A leucine near the end of a helix, just ahead of a glycine and a tyrosine, marked the surface of the target considered here. The target was RuvA from the Patescibacteria group, a subunit of the complex that drives branch migration of Holliday junctions.

Target sequence: MIAKLEGIVWDANPKFLTVGVGGVGFKVYATNETKSVAQKGANISLFTHLAVREDALDLYGFLSEEELDLFELLIGVSGIGPKTALGVLSASSPVAIRTAVASGETAHLTKVSGIGKKIADKIVLELKDKIGASGSGEALSGDIDAIEALQSLGYSHADARDALKKISKEIAKTGDRVKAALKILGK

The starting design was a helical minibinder of 90 residues: GPEEDAEDEELYFRAFRRGYRVAERRFPGMDPSVRMRRFLERFLTVARVIARVGDADREIRMMKRAQRRLYRELGLPVDESALALLDRAR

The predicted pose of the binder on its target:
Amino acid sequence: MIAKLEGIVWDANPKFLTVGVGGVGFKVYATNETKSVAQKGANISLFTHLAVREDALDLYGFLSEEELDLFELLIGVSGIGPKTALGVLSASSPVAIRTAVASGETAHLTKVSGIGKKIADKIVLELKDKIGASGSGEALSGDIDAIEALQSLGYSHADARDALKKISKEIAKTGDRVKAALKILGK
Amino acid sequence: GPEEDAEDEELYFRAFRRGYRVAERRFPGMDPSVRMRRFLERFLTVARVIARVGDADREIRMMKRAQRRLYRELGLPVDESALALLDRAR
């Protein structure tokens, strides 16, 4: 199991990155955005998912844990494989995906190859339960740091966001918001 | 005040215990003392976020008290050099 990969970008092409780690070149499938910013010779650190098939071991890599989490949620939906899930993340940001799921709006999902209306409806249904009842997905600037802090303690992105959503907007300082969220989550 | 200190210490203790138990499930074969030190290194993210509010010295003191409690609950000798990592949250 390969959860994270840190190395040097040896090559980047339209299909995948080659990441060199200790003389070993790993083929890593990534979003179009990730491939576009990965410069040959640069250091890169990726959160990874190893997809195991009868005749292949395919490594999928993401710049953020949030992208990896959404990827893993998407492949958990029947009818969605790793390539289709990567297509969703290439077409939409994590915020846009969470907003679409929260609103129940499937039009953007059906534009992705391999996702018809039936599959798009299933994505919304299954991810809504797993992501929670969060609204637009908008957050205060300080909430990004607060979510990261809560995730370092093992809370999911959804649980962290839901807890922060319950906190009064008058509590503005990031540290105070983390403390208040911990009280909610500790119940 | 002393009552607020006790409440914050308890809050941090519960949070730290949860985070350590997640680390324990993810790395069950790792030496417990090494696992605790690696958890504290990851915890610095939380400590820095919290220390940005008002009284960083007080918050770090409460976190250290909570971590000492966790060492004792787990039956591990307190590693003062590992606890000193929390001072880097300033």

No affinity was measured for any variant, and every structure and outcome described is a computed prediction. Each variant was made from the best design so far, called the parent, and was compared with it. All replacements were in the binder.

The first variant carried R18->K, an exchange of one long, positively charged side chain for another in helix 1. The starting design could not be placed reliably on the target, so R18 had no assignable partners. With this replacement, the parent was predicted to be matched as a binder. The variant's placement was just as uncertain, which suggested that the choice between two flexible cations mattered little. The starting design remained the parent.

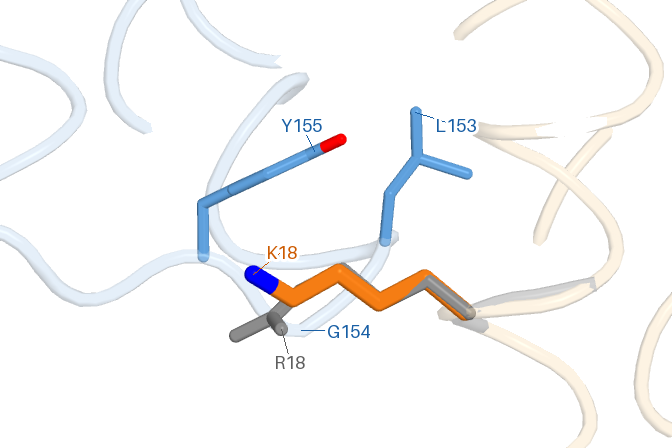
Binder replacement R18->K is shown near target L153, G154 and Y155, with the old binder laid onto the new pose, the old side chain gray, the new one orange and the target residues blue. In every panel, a dashed line is a polar contact in that particular model; the description keeps to bonds found in a majority of the models.

The next variant, R18->H, put a shorter, aromatic and largely neutral side chain in place of the same arginine. The replacement greatly boosted predicted affinity for the target. The binder now took up a defined position, with H18 resting against target Y155. Since lysine had made no difference, the likely explanation was that a compact ring suited the tyrosine better than a long charged chain did. This variant became the parent.

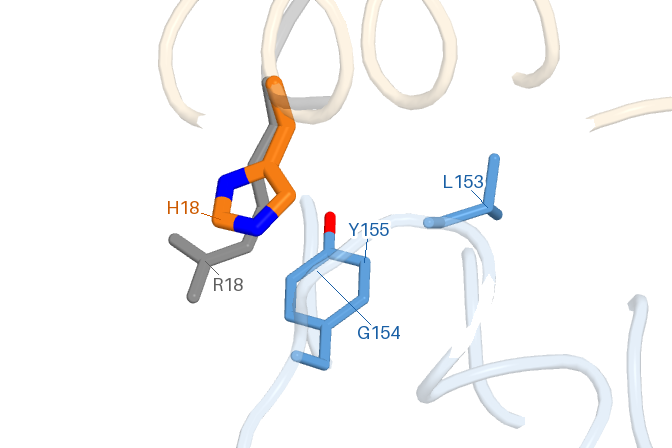
Binder replacement R18->H is shown near target L153, G154 and Y155, with the old binder laid onto the new pose.

In helix 3, E59->D shortened an acidic residue that formed a salt bridge with target K179. Carrying it, the binder was expected to bind about as well as the parent. D59 made the same salt bridge, so the flexible lysine could apparently reach a carboxylate at either length. E59 was retained.

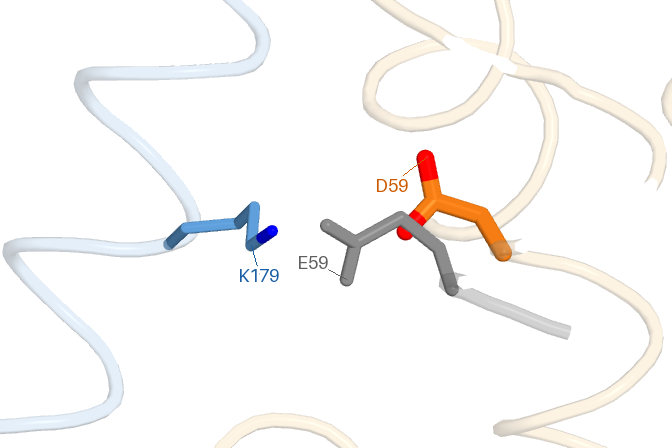
Binder replacement E59->D is shown with target K179.

V53->Y enlarged a helix 2 residue that lay against target K173, G175 and D176. With tyrosine there, modelled binding held steady. Y53 leaned on target T174 instead, and elsewhere binder T45 came to rest on target E148. The contacts gained seemed to balance those given up, and the parent was kept.

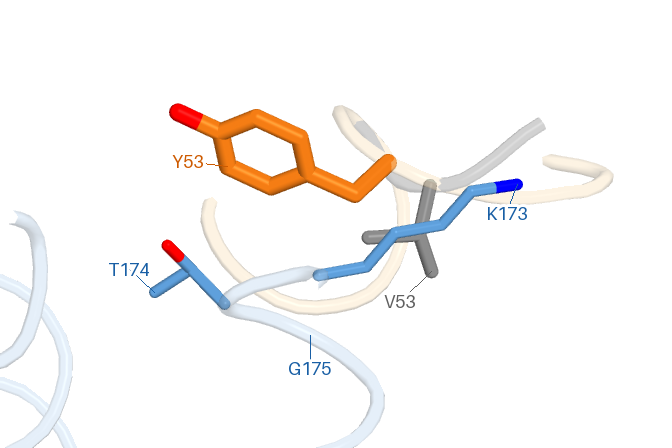
Binder replacement V53->Y is shown with target K173, T174 and G175, the old binder being laid onto the new pose.

R26->W replaced a helix 1 arginine that packed against target L63 and hydrogen-bonded to its backbone. The replacement left predicted affinity essentially intact. W26 preserved both interactions and added a hydrogen bond between its own backbone and that of target S45. Tryptophan, like arginine, offers a hydrogen-bond donor along with a broad packing surface, which may explain why either served. The parent did not change.

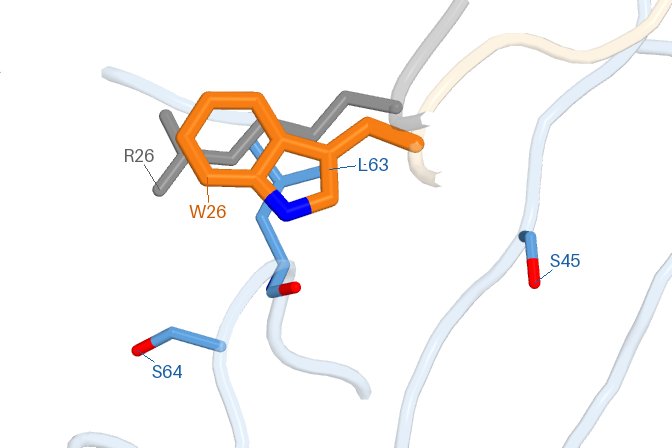
Binder replacement R26->W is shown with target S45, L63 and S64.

Earlier in helix 1, L11->W altered a leucine that nestled among target K179, L182 and K183. Carrying the tryptophan, the design was predicted to be a weaker binder than the parent. W11 touched target K183 and G186 but no longer K179 or L182, and a new salt bridge from binder E7 to target K183 did not make up the difference. The large ring probably could not sit where leucine had fitted, and L11 was kept.

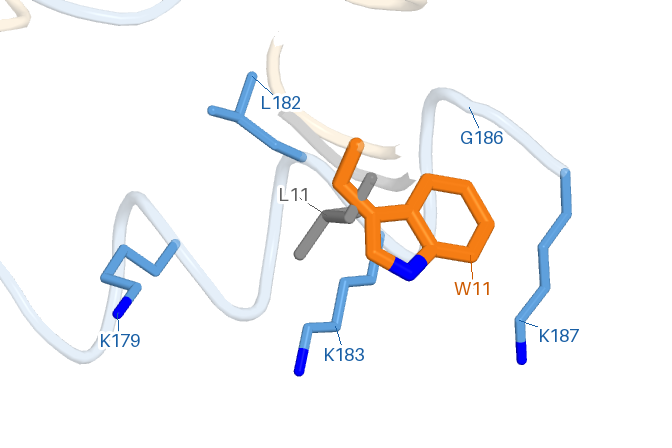
Binder replacement L11->W is shown with target K179, L182, K183, G186 and K187.

A6->E added a negative charge near the beginning of helix 1, where alanine had no lasting contact with the target. The resulting variant was predicted to equal the parent as a binder. E6 found no regular partner either, as would be expected of a position outside the interface. The replacement was not carried forward.

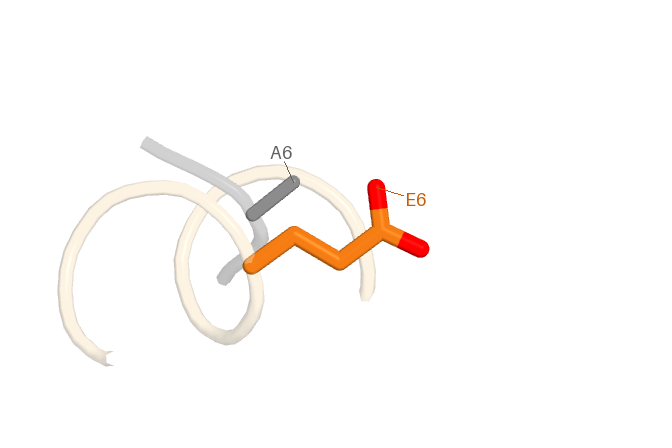
Binder replacement A6->E is shown, with no target residue near enough to be drawn.

F27->M exchanged an aromatic ring for a flexible nonpolar chain in the loop after helix 1, where F27 had rested against target V37 and L63. With methionine there, predicted binding stayed about the same. M27 kept the contact with target V37 but no longer reached L63. Methionine probably supplied enough nonpolar surface for this spot, and the ring's contact with target L63 appeared dispensable. F27 stayed in the parent.

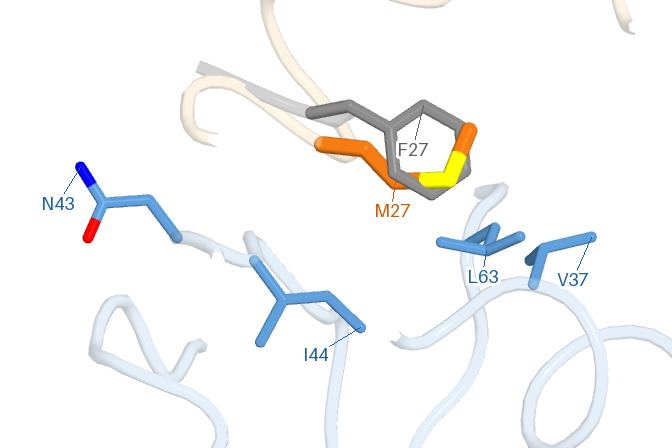
Binder replacement F27->M is shown with target V37, N43, I44 and L63.

V46->L and I50->F were made together in helix 2. V46 had touched target A149 and L153, while I50 had touched target V178 and K179. With this pair, computed binding weakened. Both new residues kept the old partners, while binder Y12 gained contact with target K179 and binder V53 lost contact with target K173. The added bulk may have fitted poorly, but the contacts gave no clear cause, and neither replacement could be singled out. The parent was retained.

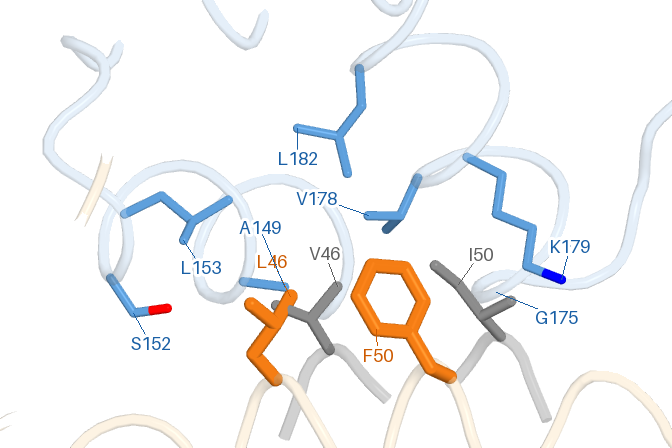
Binder replacements V46->L and I50->F are shown with target residues including A149, L153, V178 and K179.

Another variant combined Y12->D in helix 1 with V49->S in helix 2. Y12 had only grazed target K179, and V49 had rested on target T174. Together the replacements severely compromised predicted affinity. The binder could no longer be placed with confidence, so there were no new contacts to examine. Both changes removed nonpolar surface that might have supported the interface or the binder's own fold, though their effects could not be separated. Neither was kept.

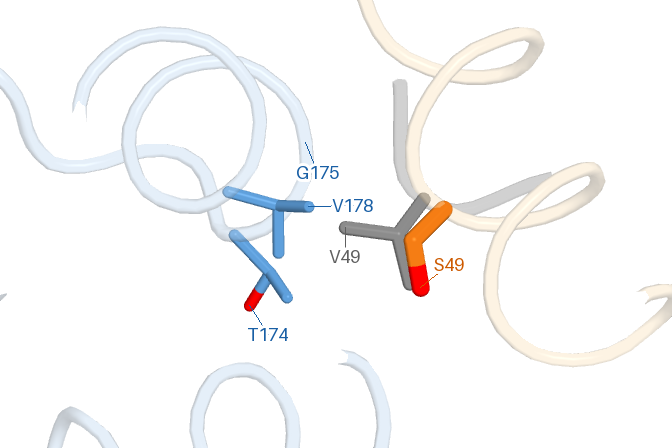
Binder replacement V49->S is shown with target T174, G175 and V178.

V46->F was then made alone, at the helix 2 valine that met target A149 and L153. Carrying phenylalanine, the design was predicted to be a stronger binder than the parent. F46 kept both partners, reached target V178 and L182 as well, and made a backbone hydrogen bond to target S152. Binder T45 also settled against target E148 and S152, and binder Y12 against target K179, while binder V53 parted from target K173.

The ring appeared to span a hydrophobic patch formed by two target helices, whereas valine, and leucine in the earlier pair, had reached only one of them. This variant, bearing H18 and F46, became the parent.

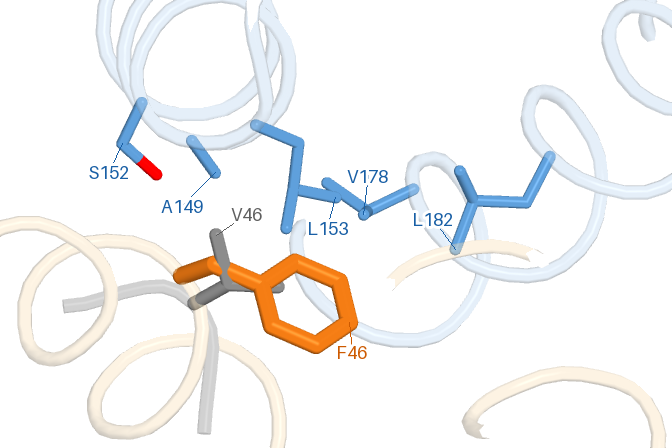
Binder replacement V46->F is shown with target A149, S152, L153, V178 and L182.

A15->I in helix 1 was paired with R42->I in helix 2. A15 had sat against target L182, while R42 had only brushed target S152. Here the parent was predicted to be by far the better binder. The variant had no dependable position on the target. A branched side chain may have been too large for the space beside target L182, but the loss of the arginine could equally have been responsible. Both replacements were discarded.

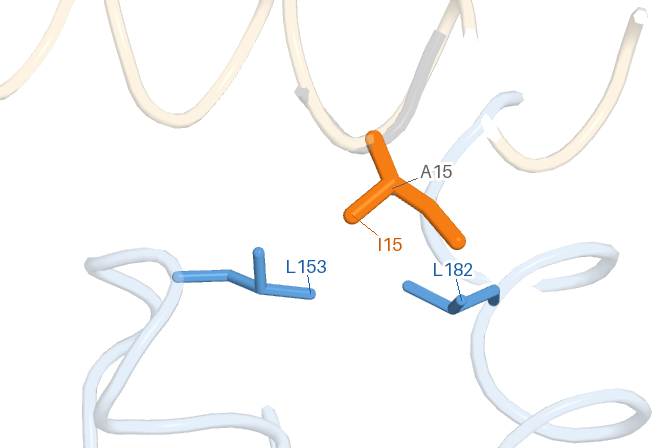
Binder replacement A15->I is shown with target L153 and L182, the variant being laid onto the parent's pose.

E59->W changed the helix 3 glutamate, which in the current parent made only marginal contact with target K179. With tryptophan there, modelled binding weakened sharply. W59 likewise scarcely reached the lysine, but contacts shifted along helix 2. Binder T45 and F46 lost their interactions with target S152, and binder I50 left target K179, while binder R38 and V49 picked up target V37 and D145, respectively. Since aspartate had been tolerated, a plausible reading was that a bulky, uncharged ring gave up the attraction to the lysine and disturbed the seating of helix 2. E59 again stayed.

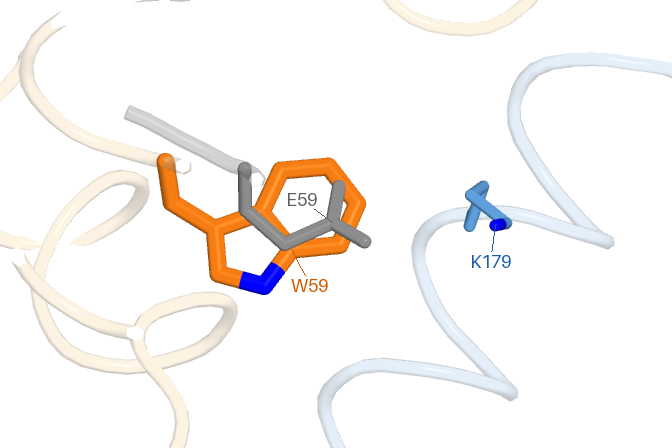
Binder replacement E59->W is shown with target K179.

R25->Q removed the charge from a helix 1 residue that lightly touched target S45. The replacement had no appreciable effect on predicted affinity. Q25 made no persistent contact with the target, suggesting that the arginine's glancing contact had contributed little. The parent was left as it was.

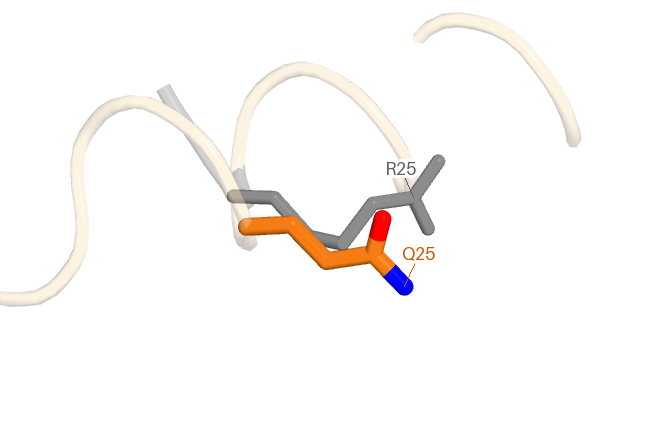
Binder replacement R25->Q is shown, with no target residue near enough to be drawn.

In the loop after helix 1, P28->S replaced a proline that lay against target N43. Carrying serine, the binder was expected to bind much as the parent did. S28 hydrogen-bonded to target N43, including a backbone-to-backbone bond. These polar interactions may simply have offset the packing and rigidity that proline had supplied. P28 was retained.

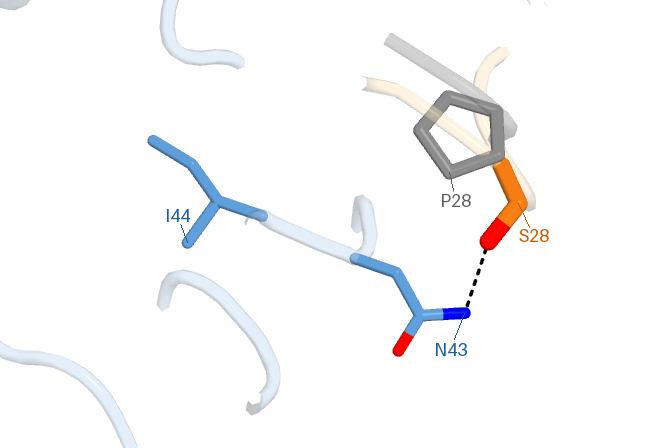
Binder replacement P28->S is shown with target N43 and I44.

F43->A and V53->S together reduced two side chains of helix 2. F43 had packed against target L153, and V53 against target G175. With both replacements in place, the parent was predicted to be outperformed as a binder. A43 only skimmed target S152 and L153, while S53 hydrogen-bonded to the backbone of target G175. A small hydroxyl group can suit the accessible backbone of a glycine, and removing F43 may have eased crowding near binder F46. Neither replacement was tested alone, so the gain belonged to the pair, and both were carried forward.

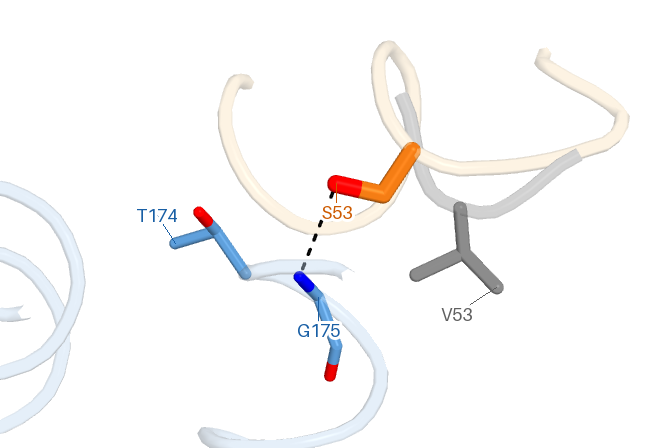
Binder replacement V53->S is shown with target T174 and G175, the old binder being laid onto the new pose.

This variant was the best of the series. It differed from the start by R18->H, F43->A, V46->F and V53->S, had a confidently modelled interface, and was predicted to bind far better than the starting design.

Final sequence: GPEEDAEDEELYFRAFRHGYRVAERRFPGMDPSVRMRRFLERALTFARVIARSGDADREIRMMKRAQRRLYRELGLPVDESALALLDRAR

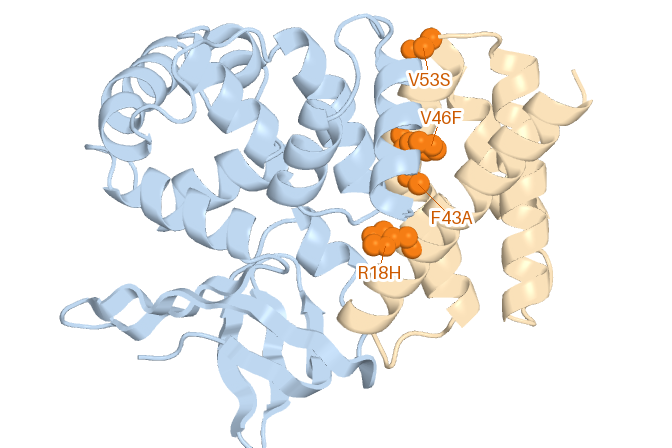
The whole final complex is shown with the target pale blue, the binder pale orange and the side chains that differ from the start as orange spheres.

Overall, the predictions favored a binder that covered the hydrophobic surface formed by target A149, L153, V178 and L182. Phenylalanine at binder position 46 spanned this patch, with binder L11, A15, F16, F39, V49 and I50 packed around it. Beside the patch, target Y155 was better served by histidine at binder position 18 than by arginine or lysine. Acidic partners suited target K179, which formed salt bridges with binder D8 and E59 in the final model. Small residues at binder positions 43 and 53 were favored as a pair, while positions 6, 25, 26, 27 and 28 tolerated the replacements tried.

The predictions argued against tryptophan at binder positions 11 and 59. They also disfavored three combinations: leucine at 46 with phenylalanine at 50, aspartate at 12 with serine at 49, and isoleucine at both 15 and 42. Added bulk was favored only at position 46, where the larger side chain had more hydrophobic target surface within reach.